How does a binder grip a surface where nonpolar side chains and exposed backbone lie among charged groups? That is the problem posed by this site on TusB, a sulfurtransferase complex subunit from an unclassified Oleiphilus. Its helices, strands and loops offer surface to bury, but polar groups stripped of water need new partners.

Target sequence: MSTLHSINLPPSSKSDWETLINGLNDTDDVILIEDACYATTDLSLVNRILERIPHIYTLESDTLSRGLEPPLNKQVILCNYEMFVQLSCEHTKVISWTR

Starting nanobody sequence: EVQLQASGGGLVQAGGSLRLSCAASGRVRPIGIMAWFRQAPGKEREFVTAISLSEGITSYTDSVKGRFTISRDNAKNTVYLEMNSLKPEDTAVYYCATILTYRPIPSVRDDDYLYWGQGTQVTVSS

Structure prediction before any mutation:
């Protein structure tokens, strides 16, 4: 059983991010959408997630529209919408972290 | 977390043909790009060809254009390299590699590739 975690909350939503990270299983994936894409610039946050799972996905459209550069860390994966759909299909469920 | 297995190498006469396969396993979806690099004895590893798995866009180094063809089978997470009109200078270990991130145009830089296979030897005798 595995979960795709979709999060749209900015890194400033610290308790939600802590809850997400502490609940990650090693078979899970995380995709960053909307303001969550700002997390790609927070090296400490990125490293905490990568201690639990091998990759972090960030939605291309939301990343670029916020003026964020493509990630230098190769484990932070720019993902178009088609790849997002494929990623969703690889997991038994999707949890949305939103307010 | 992606494992790549390259196969299909061997010894062939100049002018001959070989077909290489690169199969991906593990956490394989989504993958953005799969590529072939090669390294001849005493030389640096060089880009050969790549294909975007989402777009199907291909790129080839000049010395193989018209002789080599890369293709994909997304259902099997496998790419193929058809090598025709082989020359002794094609002798090398051929490595497959992948970029997970979305790119519409494949990268020629080995620094951009995250996962690498062990390689398969191609030897072209004169």
């Amino acid at each position: 059983m595995s979960t795709l975690h979709s999060i749209n909350l900015p890194p400033s939503s610290k308790s939600d991010w802590e809850t997400l990270i502490n609940g990650l299983n090693d078979t899970d994936d995380v995709i960053l959408i909307e303001d969550a894409c700002y997390a790609t610039t927070d090296l400490s946050l990125v490293n905490r997630i990568l201690e639990r799972i091998p990759h972090i996905y960030t939605l291309e459209s939301d990343t670029l529209s916020r003026g964020l550069e493509p990630p230098l860390n190769k484990q932070v994966i720019l993902c178009n919408y088609e790849m997002f759909v494929q990623l969703s299909c690889e997991h038994t469920k999707v949890i949305s972290w939103t307010r | 977390e992606v494992q790549l297995q390259a196969s299909g190498g061997g010894l062939v006469q100049a002018g001959g043909s070989l077909r290489l396969s690169c199969a991906a396993s593990g956490r394989v979806r989504p993958i953005g790009i799969m590529a072939w690099f090669r390294q001849a004895p005493g030389k640096e590893r060089e880009f050969v060809t790549a294909i975007s798995l989402s777009e199907g866009i291909t790129s080839y180094t000049d010395s193989v254009k018209g002789r080599f063809t890369i293709s994909r089978d997304n259902a099997k997470n496998t790419v193929y390299l058809e090598m025709n009109s082989l020359k002794p200078e094609d002798t090398a270990v051929y490595y497959c590699a992948t970029i997970l991130t979305y790119r519409p145009i494949p990268s020629v830089r080995d620094d951009d590739y995250l996962y690498w296979g062990q390689g398969t030897q191609v030897t072209v005798s004169s």

All structures and outcomes here express how a predictive model sees the interface, and none is a laboratory measurement. Mutations are always in the binder and are made on the best design so far. Numbering runs sequentially along each chain, without an antibody scheme.

Q: Design 1 makes p.Arg29Ser and p.Pro30Ile in CDR1. Arg29 forms a salt bridge with target Glu90, and Pro30 rests against target Tyr57, Met83 and Leu87. How does it compare with the start?

A: It underperforms in silico and is dropped. No reliable binding arrangement emerges. Losing a charge pair and a rigid ring together may unsettle the loop.

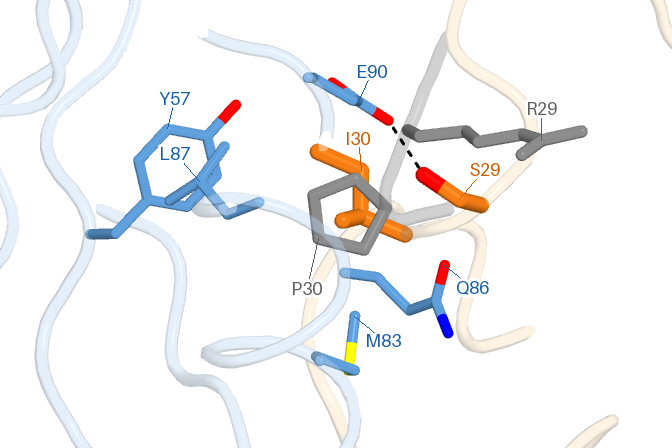
Mutations p.Pro30Ile and p.Arg29Ser near target Tyr57, Met83 and Glu90, with old side chains gray, new ones orange and target residues blue. Dashes in these pictures mark polar contacts in a single prediction; the text follows the consensus of the predictions, so the two can differ.

Q: Design 2 combines p.Pro30Ser with p.Thr101Gly and p.Leu114Tyr in CDR3. Pro30 meets target Tyr57, Met83 and Leu87; Thr101 contacts target Ile77 and Leu78, hydrogen bonding to the latter's backbone; Leu114 touches target Lys74. What happens?

A: The modelled interface holds about level, and the start is retained. Ser30 keeps only target Tyr57, Gly101 makes faint contact, and Tyr114 reaches target His55, Lys74 and Gln75. Binder Arg27 loses hydrogen bonds to the target backbone. The tyrosine's gains may offset these losses.

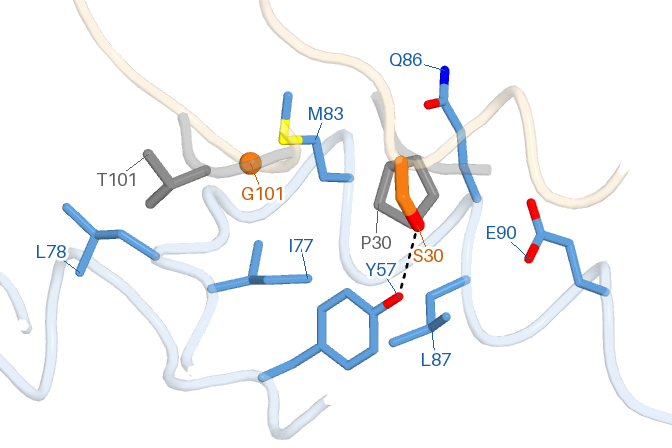
Mutations p.Pro30Ser and p.Thr101Gly with target Tyr57, Ile77, Leu78 and Met83.

Q: Design 3 pairs p.Pro30Thr with p.Thr101Lys, again replacing the ring beside target Met83 and the hydrogen bond partner of target Leu78. How does it fare?

A: The modelled interaction gets weaker, so neither is kept. The binder cannot be placed with confidence, perhaps because lysine is too long for a position so near the target backbone.

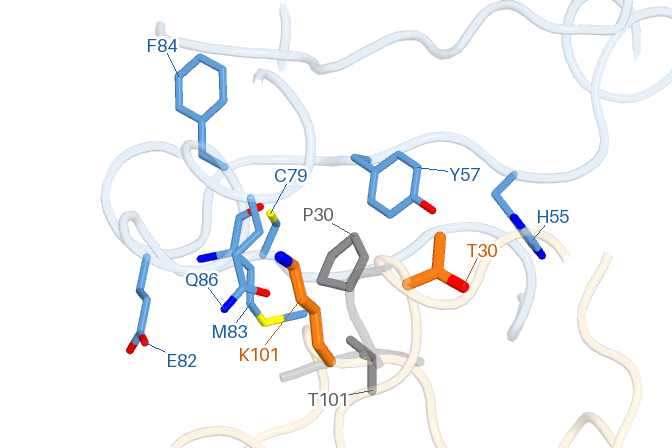
Mutations p.Pro30Thr and p.Thr101Lys, overlaid on the earlier pose, with target Tyr57, Cys79 and Met83.

Q: Design 4 shortens two CDR3 side chains through p.Thr101Ser and p.Leu114Val. The threonine lies against target Ile77 and Leu78, the leucine against target Lys74. What follows?

A: The modelled interface improves greatly, making this the best design so far. Ser101 keeps the hydrogen bond to target Leu78, and Val114 still touches target Lys74. Binder Pro30, Ser54 and Tyr102 gain contacts with target Gln86, Asn80 and Cys79, respectively, while some others disappear, including binder Arg29's salt bridge. Smaller side chains may let the loops settle differently, though neither mutation can be credited alone.

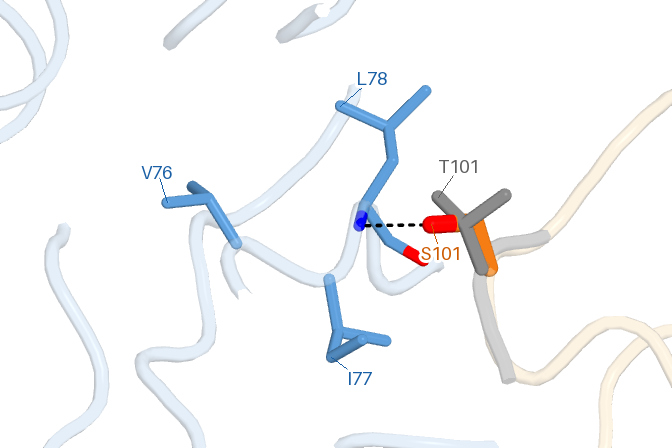
Mutation p.Thr101Ser beside target Val76, Ile77 and Leu78.

Q: Design 5 adds p.Ser52Asn in CDR2, where the serine has no persistent contact with the target. What is the effect?

A: It outperforms design 4 in silico and is carried forward. Asn52 makes no lasting contact either, and binder Tyr102 loses target Cys79. The contacts do not explain the gain.

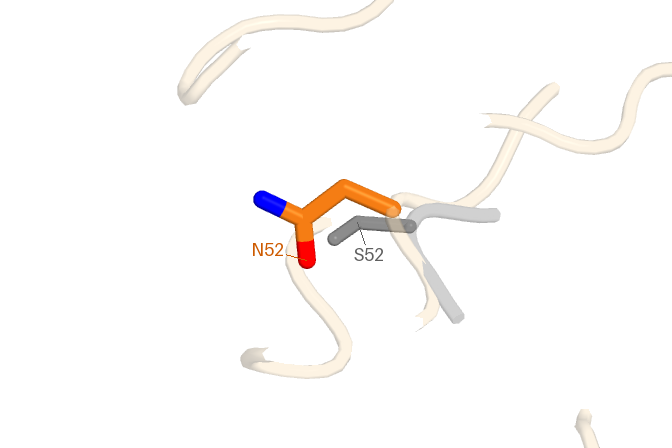
Mutation p.Ser52Asn, with no target residue near enough to draw.

Q: Design 6 introduces p.Arg27Tyr, p.Arg29Glu and p.Ser101Asn. In CDR1, Arg27 contacts target Thr27 and pairs with target Asp29, while Arg29 now meets target His55 and Tyr57. Ser101 hydrogen bonds to target Leu78. What results?

A: The modelled interface deteriorates sharply, and design 5 stays. No dependable pose is found. Replacing two positive charges with an aromatic and an acid probably suits this acidic region poorly, and Asn101 may contribute.

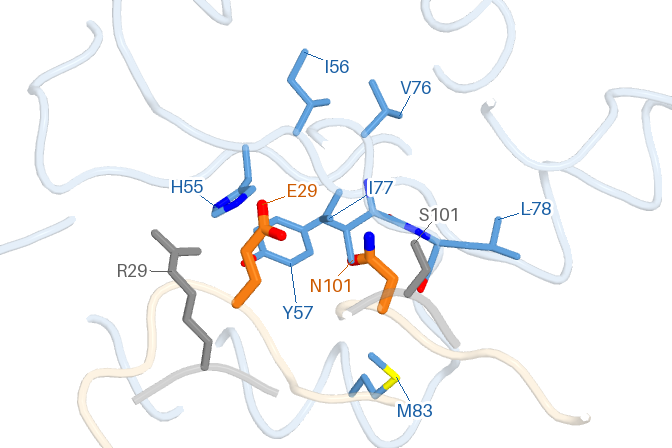
Mutations p.Ser101Asn and p.Arg29Glu, overlaid on the earlier pose, with target His55, Tyr57 and Leu78.

Q: Design 7 alters CDR3 with p.Leu100Phe, p.Ser101Pro and p.Tyr115Gln. Leu100 sits against target His55 and Ile77, Ser101 bonds to target Leu78, and Tyr115 grazes target His55. How does it do?

A: It underperforms badly in silico and is discarded. Its placement is uncertain. Proline has neither a hydroxyl nor a backbone NH to donate, and phenylalanine may not fit leucine's space.

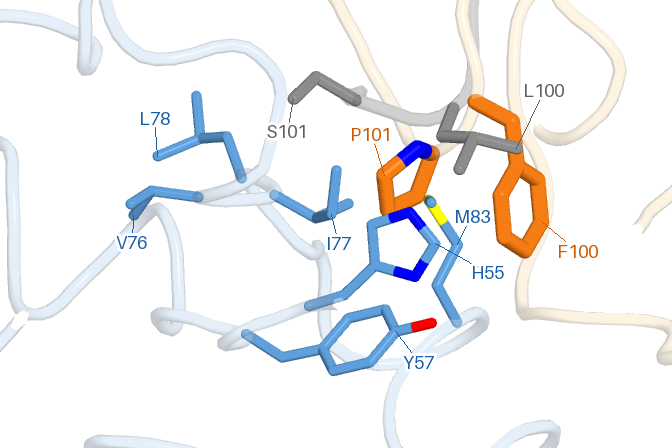
Mutations p.Ser101Pro and p.Leu100Phe, overlaid on the earlier pose, with target His55, Ile77 and Leu78.

Q: Design 8 carries p.Arg29Leu and p.Tyr115Asn. Arg29 hydrogen bonds to target Tyr57 and leans on target His55, which Tyr115 only brushes. What is the outcome?

A: The modelled interaction gets much weaker, and both are dropped. The binder finds no settled position. Arginine's loss is the likelier cause, since it made more contact and leucine cannot replace its charge or hydrogen bond.

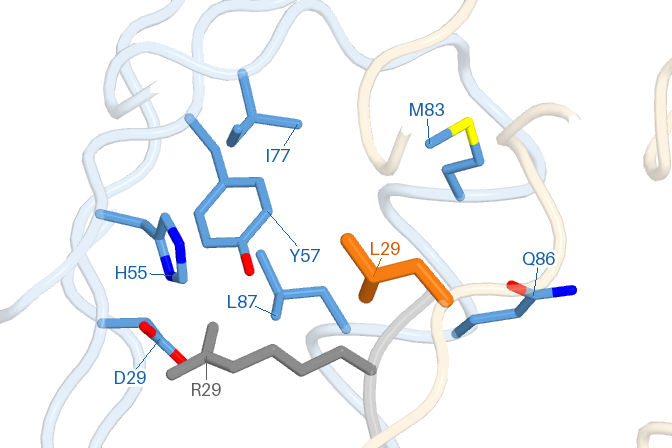
Mutation p.Arg29Leu, overlaid on the earlier pose, with target Asp29, His55 and Tyr57.

Q: Design 9 uses p.Arg29Asp and p.Ser101Asp, replacing the hydrogen bond partners of target Tyr57 and Leu78. What do two carboxylates do here?

A: The modelled interface deteriorates severely, leaving design 5 in place. There is no trustworthy pose to inspect. The target's acids may repel the new charges, and an aspartate side chain cannot donate a hydrogen bond as serine's can.

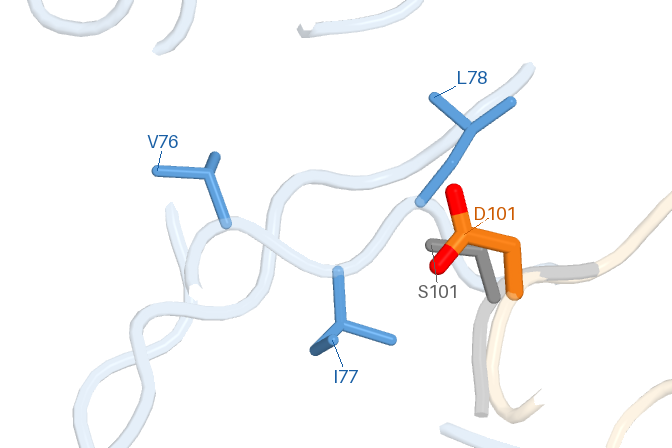
Mutation p.Ser101Asp beside target Val76, Ile77 and Leu78.

Q: Design 10 joins p.Ile33Ser in CDR1 to p.Val114Asp in CDR3. Ile33 has no regular target partner, and Val114 touches target Lys74. How does it compare?

A: The modelled interaction gets stronger, and this becomes the best design so far. Asp114 forms a salt bridge with target Lys74, Ser33 stays off the interface, and binder Tyr102 regains target Cys79. The charge pair is a plausible explanation, although Ser33 could act indirectly.

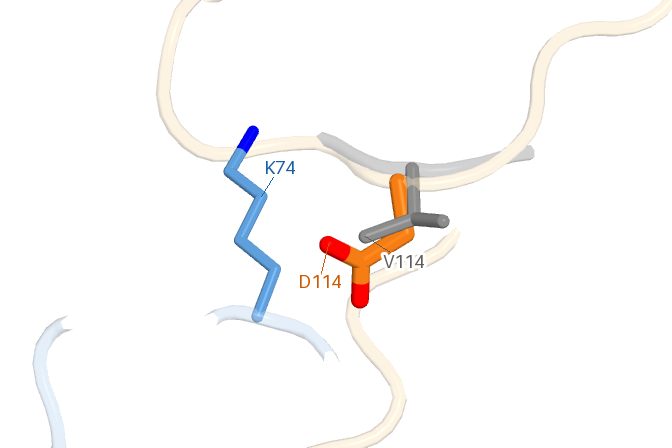
Mutation p.Val114Asp beside target Lys74.

Q: Design 11 makes only p.Pro30Trp. The proline now nestles against Met83, Gln86 and Leu87 on a target helix. What does a larger ring do?

A: This design falls far behind, underperforming design 10 in silico, so proline stays. No convincing complex is predicted. Tryptophan probably needs more room than the helix allows, and it also removes proline's backbone constraint.

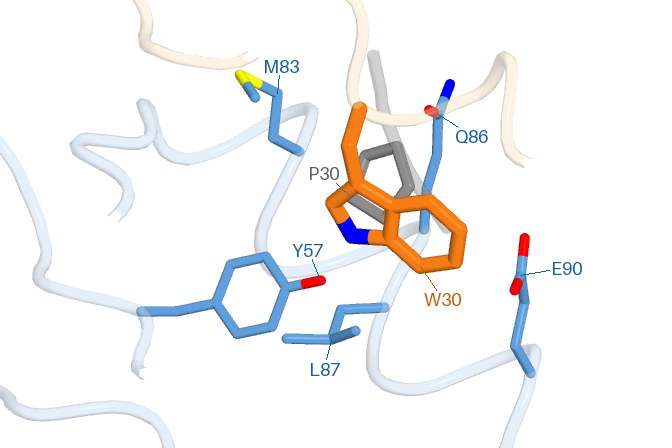
Mutation p.Pro30Trp with target Met83, Gln86 and Leu87.

Q: Design 12 spans all three CDRs with p.Val28Leu, p.Ser54Thr and p.Tyr113Leu. Val28 contacts target Glu90, Ser54 hydrogen bonds to target Asn80, and Tyr113 skims target Lys74. What changes?

A: The modelled interaction is essentially unchanged, and design 10 is retained. Thr54 keeps the hydrogen bond and adds contact with target Glu82 and Met83, Leu113 bonds through its backbone to target Lys74, and Leu28 hardly reaches target Glu90. Extra contacts need not improve a prediction.

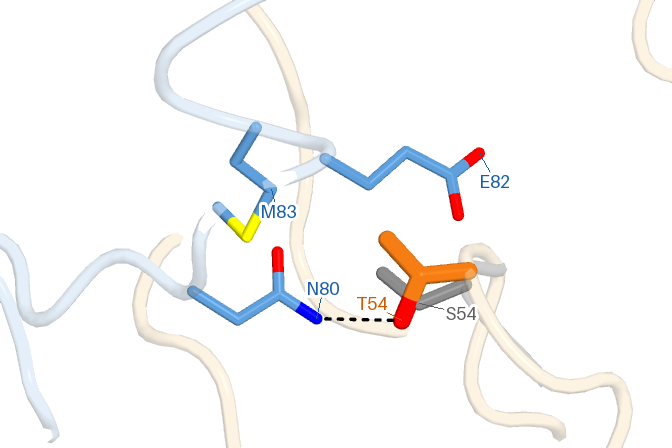
Mutation p.Ser54Thr with target Asn80, Glu82 and Met83.

Q: Design 13 makes only p.Leu100Thr, at the CDR3 residue lying against target His55 and Ile77. How does a smaller, more polar side chain fare?

A: The modelled interface deteriorates greatly, so leucine stays. The binder's position becomes unreliable. Threonine is probably too short and polar to cover the nonpolar surface that leucine buries.

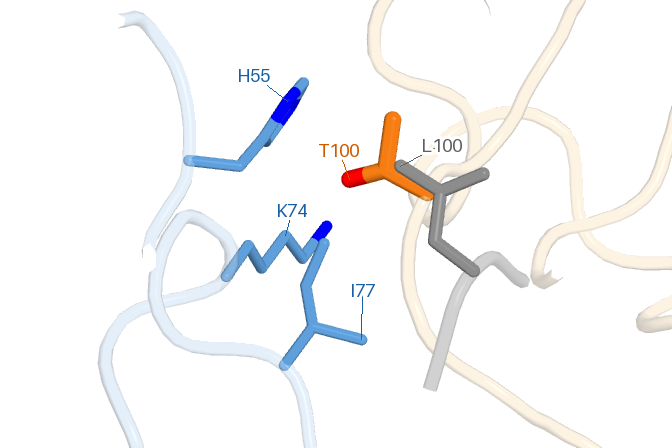
Mutation p.Leu100Thr with target His55, Lys74 and Ile77.

Q: Design 14 brings p.Val28Thr and p.Ile31Tyr to CDR1 and p.Ile99Leu to CDR3. Val28 contacts target Glu90, Ile31 grazes target Met83, and Ile99 has no stable target contact. What follows?

A: It outperforms design 10 in silico and becomes the best design so far. Thr28 hydrogen bonds to target His55, while Tyr31 and Leu99 make only glancing contact. Binder Glu1 gains target Pro54 and His55, and binder Arg29 returns to target Glu90, though binder Asp111 loses its bond to target Lys74. The new hydroxyl may help position CDR1, but its effect is not isolated.

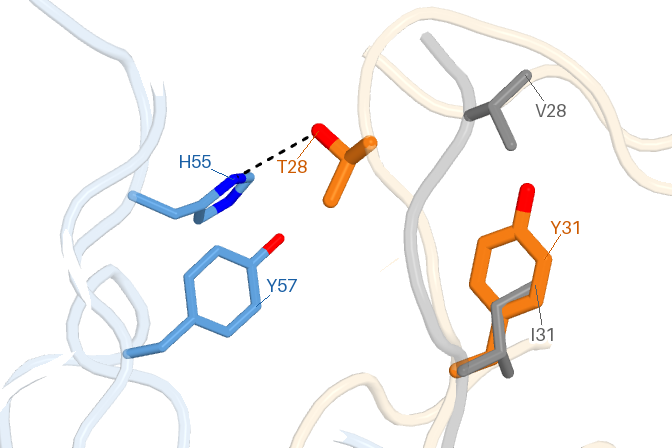
Mutations p.Val28Thr and p.Ile31Tyr, with the old binder overlaid on the new pose, near target His55 and Tyr57.

Q: Design 15 combines p.Arg27Leu and p.Tyr102Trp. Arg27 pairs with target Asp29 and bonds to the backbone of target Asp26 and Asp28. In CDR3, Tyr102 contacts target Glu60, Cys79, Asn80 and Met83 and shares a backbone hydrogen bond with target Leu78. What happens?

A: The modelled interaction gets far weaker, and design 14 stays. The pose shifts, Leu27 has no lasting contact, and binder Glu1 and Thr28 lose interactions with target His55. Trp102 retains the backbone bond but loses target Cys79 and Met83. Removing arginine's polar anchor likely matters, and the larger ring may add to the damage.

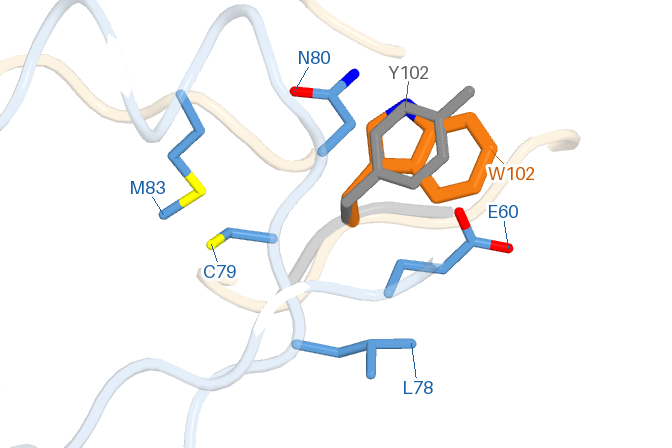
Mutation p.Tyr102Trp with target Glu60, Leu78, Asn80 and Met83.

Q: Design 16 contains p.Arg29Leu, p.Leu100Asn and p.Asp114Tyr. Arg29 and Asp114 form salt bridges with target Glu90 and Lys74, respectively, and Leu100 covers target His55 and Ile77. How does it perform?

A: It underperforms by a wide margin in silico and is set aside. No clear docking emerges, plausibly because two charge pairs and a hydrophobic contact are removed at once.

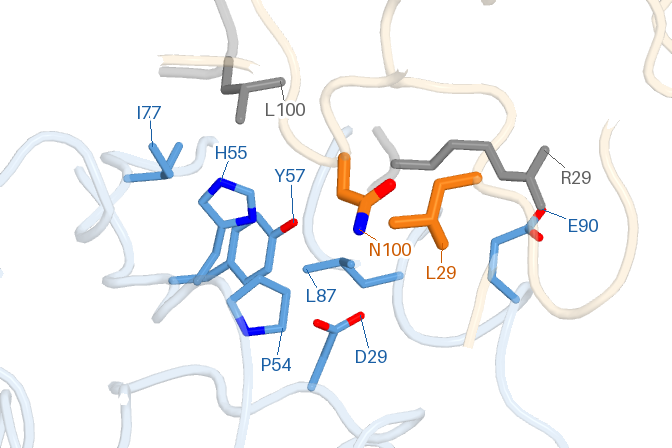
Mutations p.Arg29Leu and p.Leu100Asn with target His55, Ile77 and Glu90.

Q: Design 17 makes only p.Tyr102Arg, exchanging the ring that meets target Glu60, Cys79, Asn80 and Met83 for a positive side chain. What results?

A: The modelled interface deteriorates steeply, so tyrosine stays. The prediction settles on no firm arrangement. Any attraction to target Glu60 apparently fails to replace the packing of an aromatic ring.

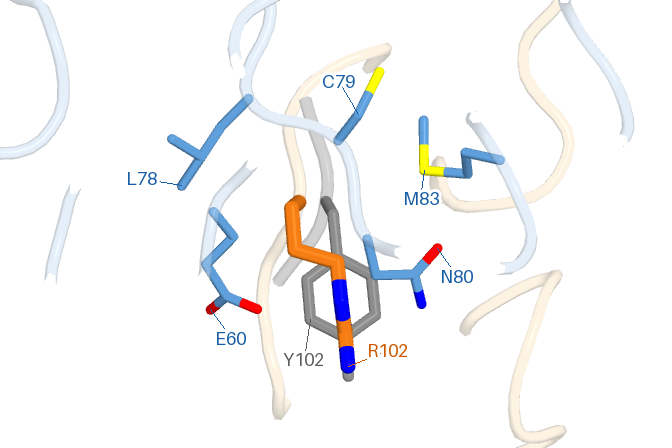
Mutation p.Tyr102Arg, overlaid on the earlier pose, with target Glu60, Asn80 and Met83.

Q: Design 18 introduces p.Arg29His, p.Leu100Tyr and p.Ser101Gln. Arg29 pairs with target Glu90, Leu100 contacts target His55 and Ile77, and Ser101 bonds to target Leu78. How does it compare?

A: The modelled interaction gets much weaker, and none is kept. The binding geometry is unresolved. Histidine is shorter than arginine and mostly neutral, while the other two replacements may crowd the target strand.

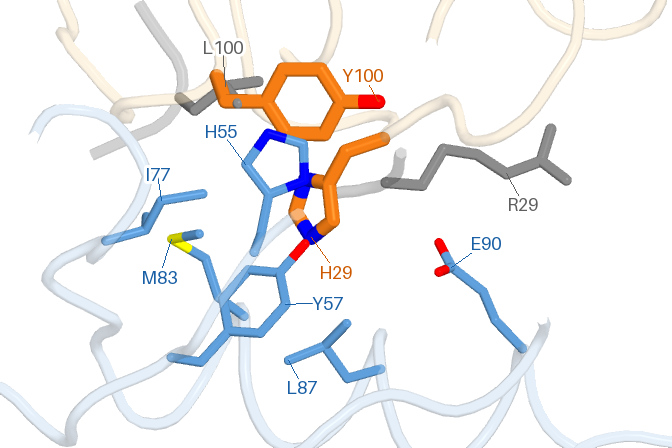
Mutations p.Leu100Tyr and p.Arg29His with target His55, Ile77 and Glu90.

The best overall is design 14, which far outperforms the start in silico and has a confidently predicted interface. It carries p.Val28Thr, p.Ile31Tyr, p.Ile33Ser, p.Ser52Asn, p.Ile99Leu, p.Thr101Ser and p.Leu114Asp.

Final sequence: EVQLQASGGGLVQAGGSLRLSCAASGRTRPYGSMAWFRQAPGKEREFVTAINLSEGITSYTDSVKGRFTISRDNAKNTVYLEMNSLKPEDTAVYYCATLLSYRPIPSVRDDDYDYWGQGTQVTVSS

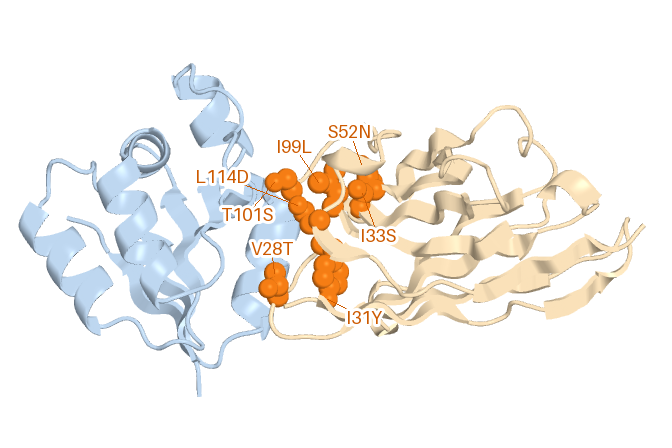
The final complex, with the target pale blue, the binder pale orange and side chains that differ from the start as orange spheres.

Against this target, the predictions favor a closely fitted CDR3. That means leucine at binder position 100 against target His55 and Ile77, a small residue such as serine at 101 beside the backbone of target Leu78, and tyrosine at 102 reaching target Asn80 and Met83. In CDR1, compact Pro30 suits the target helix. Single mutations give the clearest support for binder positions 30, 100 and 102.

Around that core, the predictions favor complementary polar groups: binder Arg27 and Arg29 facing target Asp29 and Glu90, an acid at 114 facing target Lys74, and hydroxyls at 28 and 54 for target His55 and Asn80. These preferences come from combined mutations and are less certain. The modelled results argue against removing either arginine, adding bulk at 30, placing large or charged residues or proline at 101, making 100 polar or aromatic, and trading the ring at 102 for a charge.